# Tuning a nanobody against a gag domain protein from Aphanomyces astaci

The target was a retrotransposon gag domain-containing protein from Aphanomyces astaci, possibly just one domain of it.

Target sequence: MTNKEEVEFTHTRANGGKAKKIMRMFTGSGWEAWLVFGLNLFDYTRWMQYQFNDESAMEALHDDIQLLLHGHHLDKYLSSTTNHPNNRNLPYTQQIQLGMAFLTELHCPIGTREILLERLRRLRKRGNQRVAEYSVEFNRWLRKLSILQASEKEQLSTNDQLQIYKSAMPTNFQIEFRKKYGVRVFESIEDVEAAFTTIENDFSFIRGLENVKPNAAPFKPDKAKTKFKEDRKTTTSPYDKQAKRSAKTCGFCESKNYKADNHSQSRHSVC

Starting nanobody: QVQLQESGGGLVQAGGSLRLSCAASGNIRSFYLMGWYRQAPGKEREFVAAITIGGLQIYADSVKGRFTISRDNAKNTVYLQMNSLKPEDTAVYYCASQANNYWGQGTQVTVSS

Structure prediction before any mutation:
Amino acid sequence: MTNKEEVEFTHTRANGGKAKKIMRMFTGSGWEAWLVFGLNLFDYTRWMQYQFNDESAMEALHDDIQLLLHGHHLDKYLSSTTNHPNNRNLPYTQQIQLGMAFLTELHCPIGTREILLERLRRLRKRGNQRVAEYSVEFNRWLRKLSILQASEKEQLSTNDQLQIYKSAMPTNFQIEFRKKYGVRVFESIEDVEAAFTTIENDFSFIRGLENVKPNAAPFKPDKAKTKFKEDRKTTTSPYDKQAKRSAKTCGFCESKNYKADNHSQSRHSVC
Amino acid sequence: QVQLQESGGGLVQAGGSLRLSCAASGNIRSFYLMGWYRQAPGKEREFVAAITIGGLQIYADSVKGRFTISRDNAKNTVYLQMNSLKPEDTAVYYCASQANNYWGQGTQVTVSS
């Protein structure tokens, strides 16, 4: 099927080199697809180094969002922003906030946050998953929750996050954690992750000893999880980018872009 | 069809407070992003505050820290608590529904020096 739509963005680095990123348009429905889109959009803003207090960066982000939305999603976004007679004069940061809030509300009905909380509380580290990999997954769930946060009282406290994280570890890891750290107070996920990583490594070392044959090679601790990924940041440069829309948009809407009244005329057979 | 009715406007001295209400009537329809707008004499209507059905609040910079928007979904009512009022807050205040493009008739707020 032709459901996959992509936009290529180009960012010119300070040294004149070009970095490219491919983003998927939002063509799905439902709260799960919307939250994934929201995470990808946030990651994109960081990749572009858009600052929320920079009006020209927010204008660029506003344009980028319009390229990533299509059909009725774009119409709804524009109805709160460019096509809204009173909102269109707001700073671009506020226009984006209003447009994205409207779409989040349409895709994430009341109750969605509670569903995410239940799934997060049931999340468990799998046997084939390293502690560090579980932490990446755990943090992605926290970021999904933050898209839906409405007030401070709905925010998960650090203590709640720590309790959920600890309870997700295998029972033997939790037993060792209690033996080693019993009364110690941890103040961050990062510190608890480091503690469980030590426990993970201890279990891997012991298993290595149990599997060594008398004529085997010299023993060696299992440290596979310590491999660093290369961290390449896009350098800050002028917002010189080239974005292209995929072919799924209505031809009339493309030619008239950003006009809600003209979109009512787009009920032609082309749409 | 949805009707929006503002109330709570009036005359208040600078530094005072008022609470506006916006009651919806008709179907229990989509009161998605609900907002307050205001229009001072001789000026264009401007955004004041908005709130989603889930309670996420958005404020214009000119009112941030002084105004609080809230909602009661069981009553289909949106509120605007206005504190530390200034003469420049004098305007007709309108409640609006983003989803259905409905507007109330407005309520006058006058802040005297």
């Amino acid at each position: 099927m032709t459901n996959k739509e992509e936009v290529e963005f180009t960012h010119t680095r300070a040294n004149g080199g070009k970095a490219k990123k491919i983003m998927r348009m939002f063509t799905g429905s439902g709260w799960e697809a919307w939250l994934v889109f929201g995470l990808n959009l946030f990651d994109y803003t960081r990749w572009m180094q858009y600052q929320f207090n920079d009006e020209s960066a927010m204008e660029a982000l506003h344009d980028d969002i319009q390229l990533l939305l299509h059909g009725h999603h774009l119409d709804k976004y524009l109805s709160s922003t460019t096509n809204h007679p009173n909102n269109r004069n707001l700073p671009y940061t506020q226009q984006i906030q209003l447009g994205m809030a409207f779409l989040t509300e349409l895709h994430c009905p009341i109750g969605t946050r509670e569903i995410l909380l239940e799934r997060l509380r049931r999340l468990r580290k799998r046997g084939n998953q390293r502690v560090a990999e579980y932490s990446v997954e755990f943090n992605r769930w926290l970021r999904k929750l933050s898209i839906l946060q409405a007030s401070e009282k709905e925010q998960l406290s650090t203590n709640d996050q720590l309790q959920i994280y600890k309870s997700a570890m295998p029972t033997n890891f939790q037993i060792e954690f209690r033996k080693k750290y019993g009364v110690r107070v941890f103040e961050s996920i990062e510190d608890v992750e480091a503690a469980f990583t030590t426990i993970e490594n201890d279990f891997s070392f012991i298993r290595g000893l149990e599997n060594v044959k008398p004529n085997a090679a010299p023993f060696k601790p299992d440290k596979a999880k310590t491999k660093f990924k290369e961290d390449r940041k896009t350098t800050t440069s002028p917002y010189d980018k080239q974005a292209k829309r995929s072919a799924k948009t209505c031809g009339f809407c493309e030619s008239k872009n950003y006009k809600a009244d003209n979109h009512s005329q787009s009920r032609h057979s082309v749409c | 069809q949805v009707q929006l009715q503002e109330s709570g406007g009036g005359l208040v001295q600078a530094g005072g407070s008022l609470r506006l209400s916006c009651a919806a009537s008709g179907n229990i329809r989509s009161f998605y992003l609900m907002g307050w707008y205001r229009q001072a004499p001789g000026k264009e209507r401007e955004f004041v505050a908005a709130i989603t059905i889930g309670g996420l609040q958005i404020y214009a910079d000119s009112v941030k820290g002084r105004f609080t928007i809230s909602r009661d979904n069981a009553k289909n009512t949106v509120y605007l608590q206005m504190n530390s009022l200034k003469p420049e807050d004098t305007a007709v205040y309108y409640c609006a529904s983003q989803a259905n493009n409905y507007w109330g008739q407005g309520t006058q707020v006058t802040v005297s020096s």

The nanobody's three binding loops, CDR1 to CDR3, met a largely helical patch around the target's Leu98, Phe102, Glu105 and Leu106, while its framework lay against a target loop bearing His84, Asn86 and Asn87. Numbering runs sequentially along each chain, not by an antibody scheme. All structures and outcomes here were computed, and none was measured experimentally.

## Round 1

The nanobody received leucine in place of Tyr32, valine in place of Ile58 and glutamine in place of Asn101. Tyr32 had rested on the target's Glu105 and Leu106, and Ile58 on its Gln97 and Leu98; Asn101 had no stable partner.

Predicted affinity fell. Leu32 held only Leu106, Val58 kept both partners, and Gln101 found none. Backbone hydrogen bonds from the binder's Leu33 and Tyr59 disappeared while Gly54 gained one, but no single substitution could be blamed.

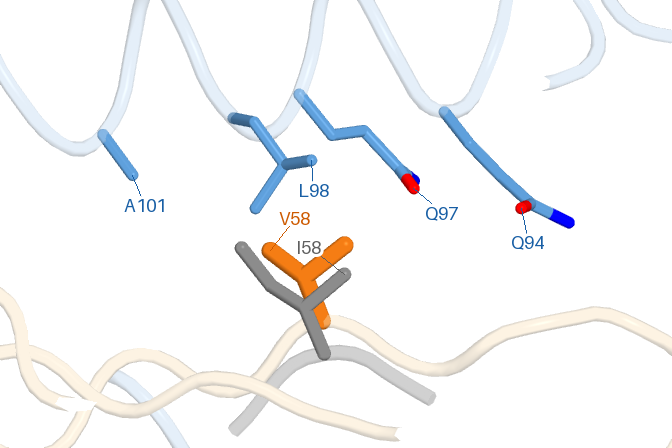
Valine in place of Ile58 near the target's Gln97 and Leu98, with the old side chain gray, the new one orange and target residues blue. These views use one predicted model apiece and draw its polar contacts as dashes; the text follows the consensus of the predictions, so the two can differ.

## Round 2

Proline went in place of Ala99, a CDR3 residue lying against the target's Phe102.

The predicted loss was large, and the model could not place the binder confidently. Proline restricts the backbone, which this version of the nanobody may have tolerated poorly.

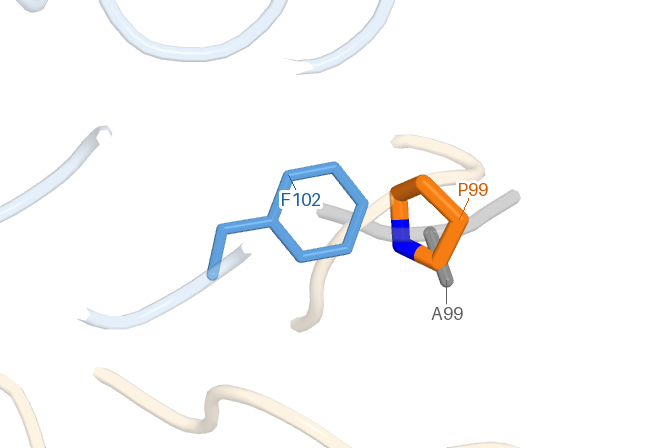
Proline in place of Ala99, with the target's Phe102.

## Round 3

This round combined leucine in place of Tyr32, leucine in place of Ile53 and proline in place of Ala99. The old residues had touched, respectively, the target's Glu105 and Leu106, its Glu105 and Ile110, and its Phe102.

Predicted affinity rose, making this the best design so far. Leu32 added Phe102 to its contacts, Leu53 kept only Ile110, and Pro99 met Phe102. The binder's Thr52 and Gly54 now hydrogen-bonded to Glu105, while Leu33 no longer did. Since proline alone had fared badly, its effect apparently depended on the accompanying leucines.

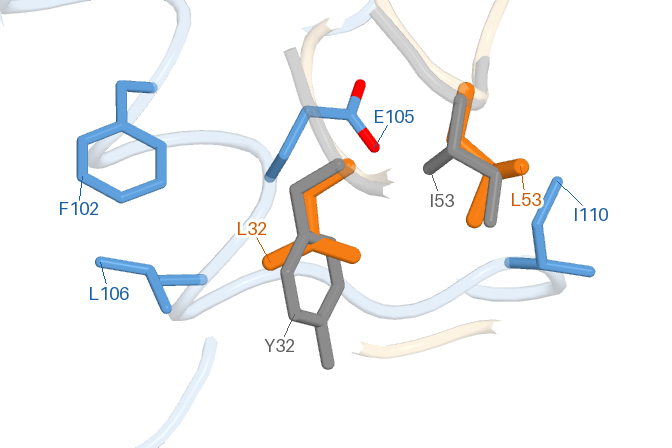
Leucines in place of Tyr32 and Ile53, with the target's Phe102, Glu105, Leu106 and Ile110.

## Round 4

Next came isoleucine in place of Leu53, asparagine in place of Gly55 and methionine in place of Asn101. Leu53 had leaned on the target's Ile110; the other two only grazed its Ala150 and His84, respectively.

By the model, this variant was far less likely to bind, and it had no reliable placement to interpret. Notably, both variants pairing Ile53 with Pro99 ended that way.

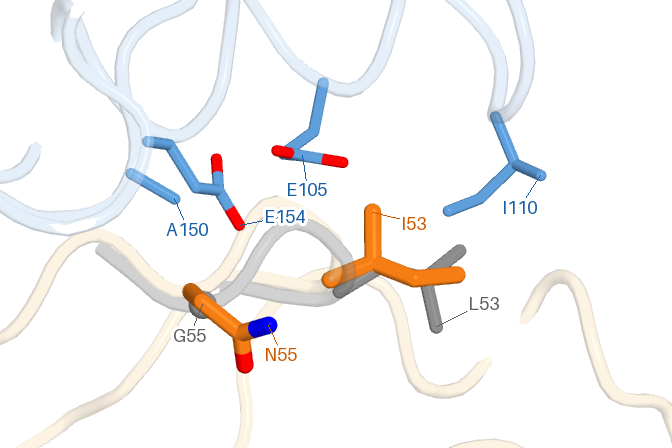
Isoleucine in place of Leu53 and asparagine in place of Gly55, laid onto the earlier pose near the target's Glu105, Ile110 and Ala150.

## Round 5

CDR2 took phenylalanine in place of Leu53, glutamate in place of Gly54 and phenylalanine in place of Leu56. Leu53 had touched the target's Ile110, Gly54's backbone had bonded to its Glu105, and Leu56 had brushed its Ala101, Gln149 and Ala150.

Predicted affinity dropped sharply. The binder shifted pose, leaving Phe53 without a lasting partner, Glu54 bonded to the target's Gln94, and Phe56 against its Leu90 and Pro91. Added bulk, or a negative charge beside Glu105, may have displaced the loop.

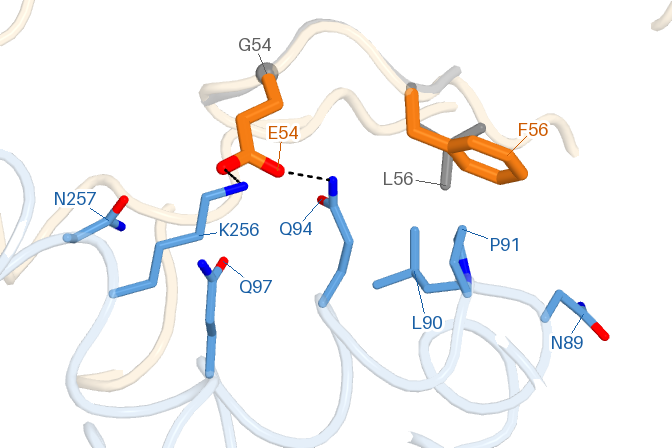
Glutamate in place of Gly54 and phenylalanine in place of Leu56, with the old binder laid onto the new pose near the target's Leu90, Pro91 and Gln94.

## Round 6

The substitutions were asparagine in place of Arg29, leucine in place of Gly55 and alanine in place of Pro99. Arg29 had skimmed the target's Glu105 and Leu106, Gly55 had grazed its Ala150, and Pro99 had met its Phe102.

The result was a predicted loss. Asn29 lost touch, while Leu55 and Ala99 kept their predecessors' contacts. The binder's Gln98 traded hydrogen bonds with the target's Ser79 and Ser80 for ones with its His84 and Asn87, suggesting that proline had helped position CDR3.

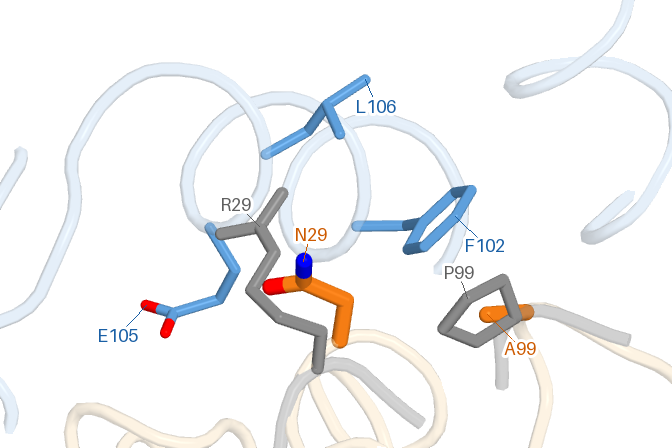
Alanine in place of Pro99 and asparagine in place of Arg29, with the target's Phe102, Glu105 and Leu106.

## Round 7

Valine in place of Ile58 was tested alone, where CDR2 covered the target's Gln97 and Leu98.

It was expected to hurt badly. Val58 kept both partners, though the binder's Arg45 lost a hydrogen bond to the target's Asn86. Being one carbon smaller, valine may fill the space less well, but the contacts hardly explain so large a drop.

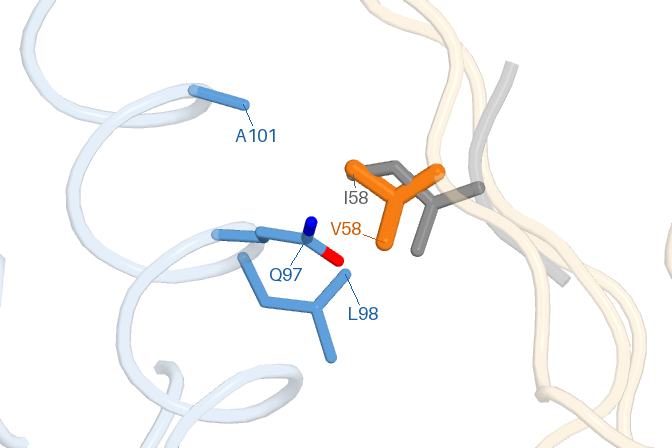
Valine in place of Ile58, with the target's Gln97, Leu98 and Ala101.

## Round 8

CDR1 received isoleucine in place of Leu32, which had nestled against the target's Phe102, Glu105 and Leu106.

Predicted affinity fell steeply. Ile32 missed Leu106, and the binder's Leu33 and Gln98 both came away from Phe102. Isoleucine branches closer to the backbone than leucine, so shape probably mattered as well as hydrophobicity.

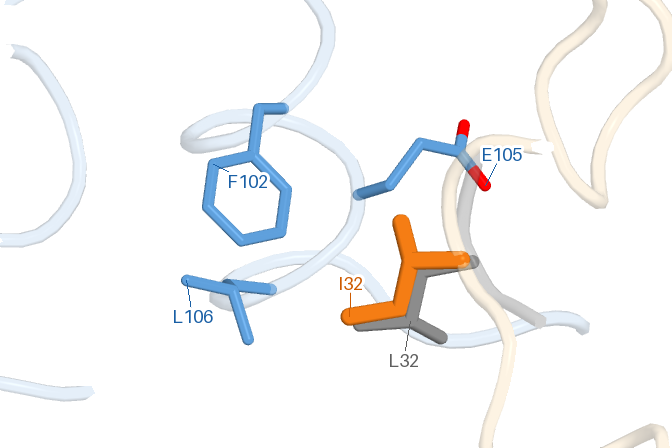
Isoleucine in place of Leu32, with the target's Phe102, Glu105 and Leu106.

## Round 9

Aspartate in place of Arg29 was paired with valine in place of Ile58. The arginine had lightly touched the target's Glu105 and Leu106, and the isoleucine its Gln97 and Leu98 more firmly.

A large predicted loss followed. Asp29 had no stable partner, Val58 kept its contacts, and the binder's Tyr59 lost its backbone bond to the target's Gln94. Valine had been costly alone, so aspartate's share was unclear.

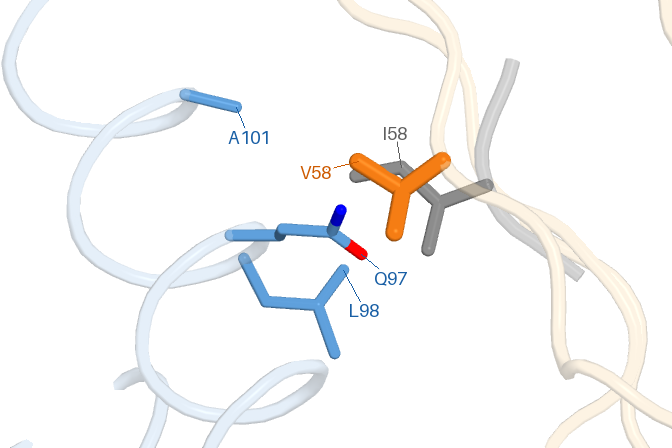
Valine in place of Ile58, beside the target's Gln97, Leu98 and Ala101.

## Round 10

This variant had isoleucine in place of Leu56 and glutamine in place of Asn101. Leu56 had brushed the target's Ala101, Gln149 and Ala150, and Asn101 its His84.

The model rated it less likely to bind. Ile56 made no consistent contact, and Gln101 only grazed the target's Ser79 and His84. The binder's Arg45 and Tyr59 lost hydrogen bonds, perhaps reflecting a small shift in seating.

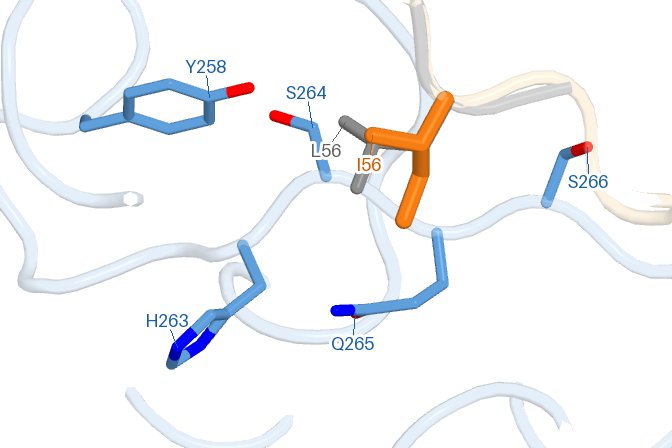
Isoleucine in place of Leu56, with the old binder laid onto the new pose and the target's Tyr258 and His263 to Ser266 drawn.

## Round 11

Lysine went in place of Leu53, which had touched the target's Ile110, and glutamine in place of Pro99, which had touched its Phe102.

Predicted affinity sank a long way. Both contacts survived, with new hydrogen bonds from Lys53's backbone to the target's Glu105 and from Gln99 to its Ser80. However, the binder's Arg45, Thr52 and Gln98 lost hydrogen bonds. Polar side chains may suit these hydrophobic partners poorly.

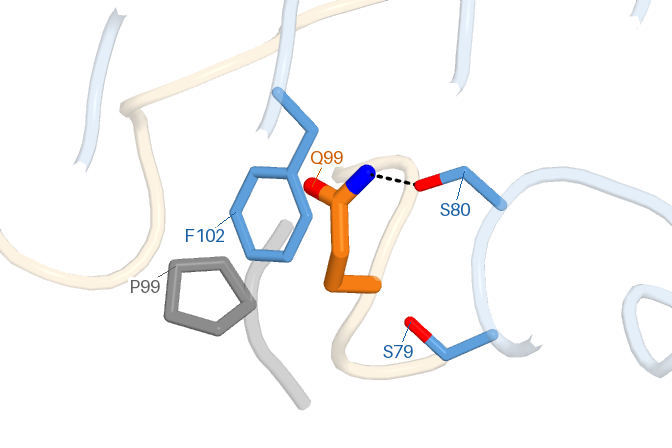
Glutamine in place of Pro99, with the target's Ser79, Ser80 and Phe102.

## Round 12

Isoleucine in place of Leu33 accompanied glutamine in place of Pro99. Both old residues had rested on the target's Phe102.

The pair was expected to hurt. Both newcomers still reached Phe102, and Ile33 added the target's Ala101, but the binder's Gln98 loosened from the target's Ser79 and Ser80. Removing proline had again coincided with a disturbed neighbor.

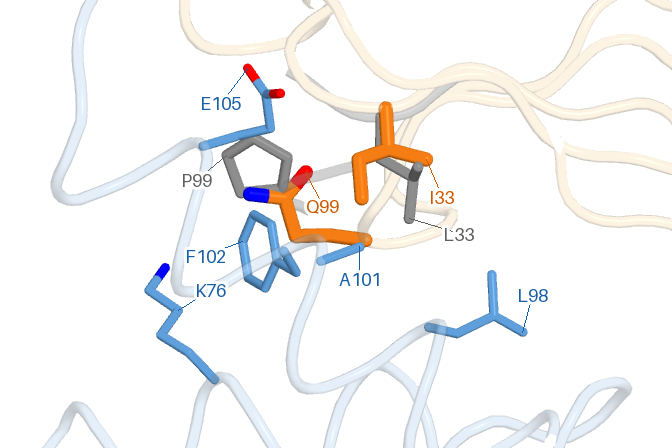
Isoleucine in place of Leu33 and glutamine in place of Pro99, with the target's Leu98, Ala101 and Phe102.

## Round 13

The binder took lysine in place of Arg29, serine in place of Thr52 and phenylalanine in place of Leu53. Arg29 had skimmed the target's Glu105 and Leu106, Thr52 had touched and hydrogen-bonded to Glu105, and Leu53 had met the target's Ile110.

The predicted loss was severe. Lys29 lost contact, yet Ser52 and Phe53 preserved the old interactions, so the contacts offered little explanation.

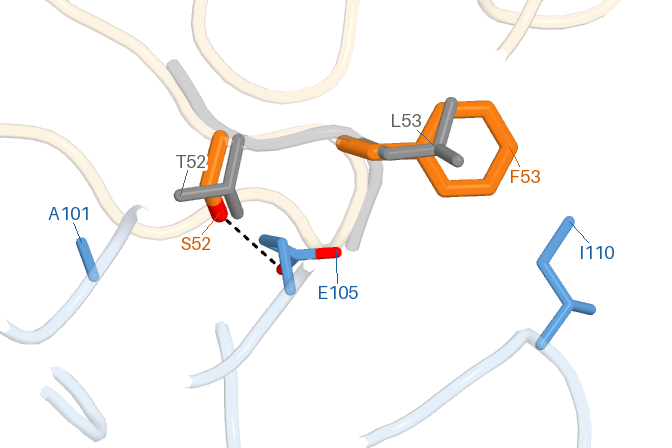
Serine in place of Thr52 and phenylalanine in place of Leu53, with the target's Ala101, Glu105 and Ile110.

## Round 14

Serine in place of Gly54 came with glutamine in place of Asn101. Gly54's backbone had bonded to the target's Glu105, while Asn101 had grazed its His84.

This brought a predicted gain and became the best design so far. Ser54 kept the backbone bond and added a side-chain bond to Glu105, a natural pairing of hydroxyl and carboxylate. The longer Gln101 settled against His84 and bonded to the backbone of the target's Ser79. Either could have contributed, although Gln101 had also appeared in two predicted losses.

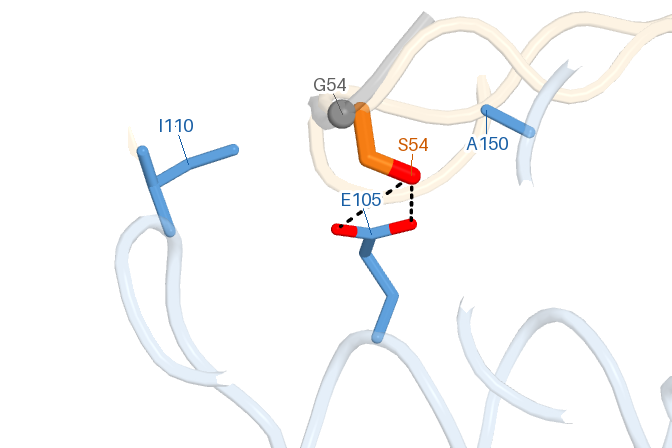
Serine in place of Gly54, with the target's Glu105, Ile110 and Ala150.

## Round 15

Phenylalanine went in place of Gln98, a CDR3 residue that had hydrogen-bonded to the target's Ser79 and Ser80 and lain against its Ser80 and Phe102.

Predicted affinity declined. The ring lay against the target's His84 and Leu98 instead, and the binder's Tyr37 stopped packing against the target's Asn87. Phenylalanine may have been too bulky for glutamine's spot.

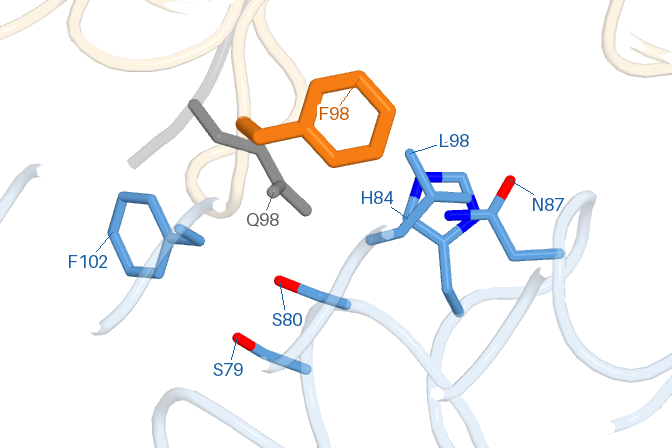
Phenylalanine in place of Gln98, with the target's Ser79, Ser80, His84, Asn87, Leu98 and Phe102.

## Round 16

The same position received isoleucine in place of Gln98, the partner of the target's Ser79, Ser80 and Phe102.

By the model, this variant was more likely to bind, and it was kept. Ile98 stayed against Ser80, and the binder's Pro99 gained contact with Ser79, although the hydrogen bonds from binder positions 98 and 101 vanished. A compact fit apparently mattered more than those bonds.

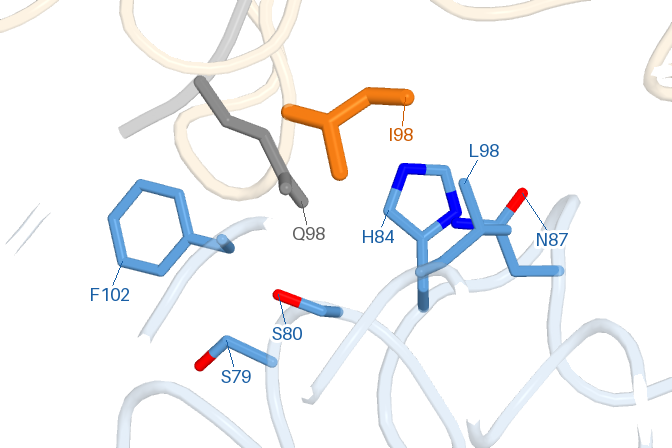
Isoleucine in place of Gln98, with the target's Ser79, Ser80, His84, Asn87, Leu98 and Phe102.

## What this target wants from a binder

The best design overall carried Leu32, Leu53, Ser54, Ile98, Pro99 and Gln101. Its predicted affinity was far above the start's, and its interface was modelled confidently.

Final sequence: QVQLQESGGGLVQAGGSLRLSCAASGNIRSFLLMGWYRQAPGKEREFVAAITLSGLQIYADSVKGRFTISRDNAKNTVYLQMNSLKPEDTAVYYCASIPNQYWGQGTQVTVSS

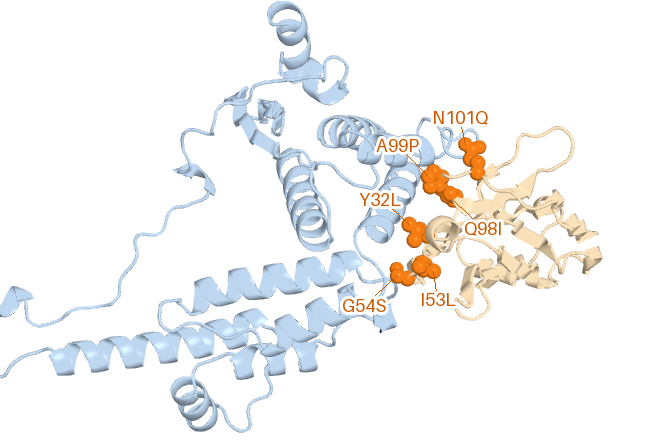
The final complex, with the target pale blue, the binder pale orange and side chains differing from the start as orange spheres.

The predictions favored carefully shaped hydrophobic side chains on the binder: Leu32, Leu33 and Pro99 around the target's Phe102, Leu53 on its Ile110, Ile58 on its Gln97 and Leu98, and Ile98 on its Ser80. Proline was favored only alongside Leu32 and Leu53.

They also favored hydrogen-bond donors from CDR2, including Ser54, around the target's Glu105, with Gln101 beside its His84. The framework's Tyr37, Arg45 and Phe47, never varied, held the target's Asn86, Asn87 and Leu90.

The clearest substitutions to avoid, by the model, were valine at binder position 58, isoleucine at 32 and phenylalanine at 98. Aromatic or charged replacements at 53 and 54 also fared badly, though only in combinations.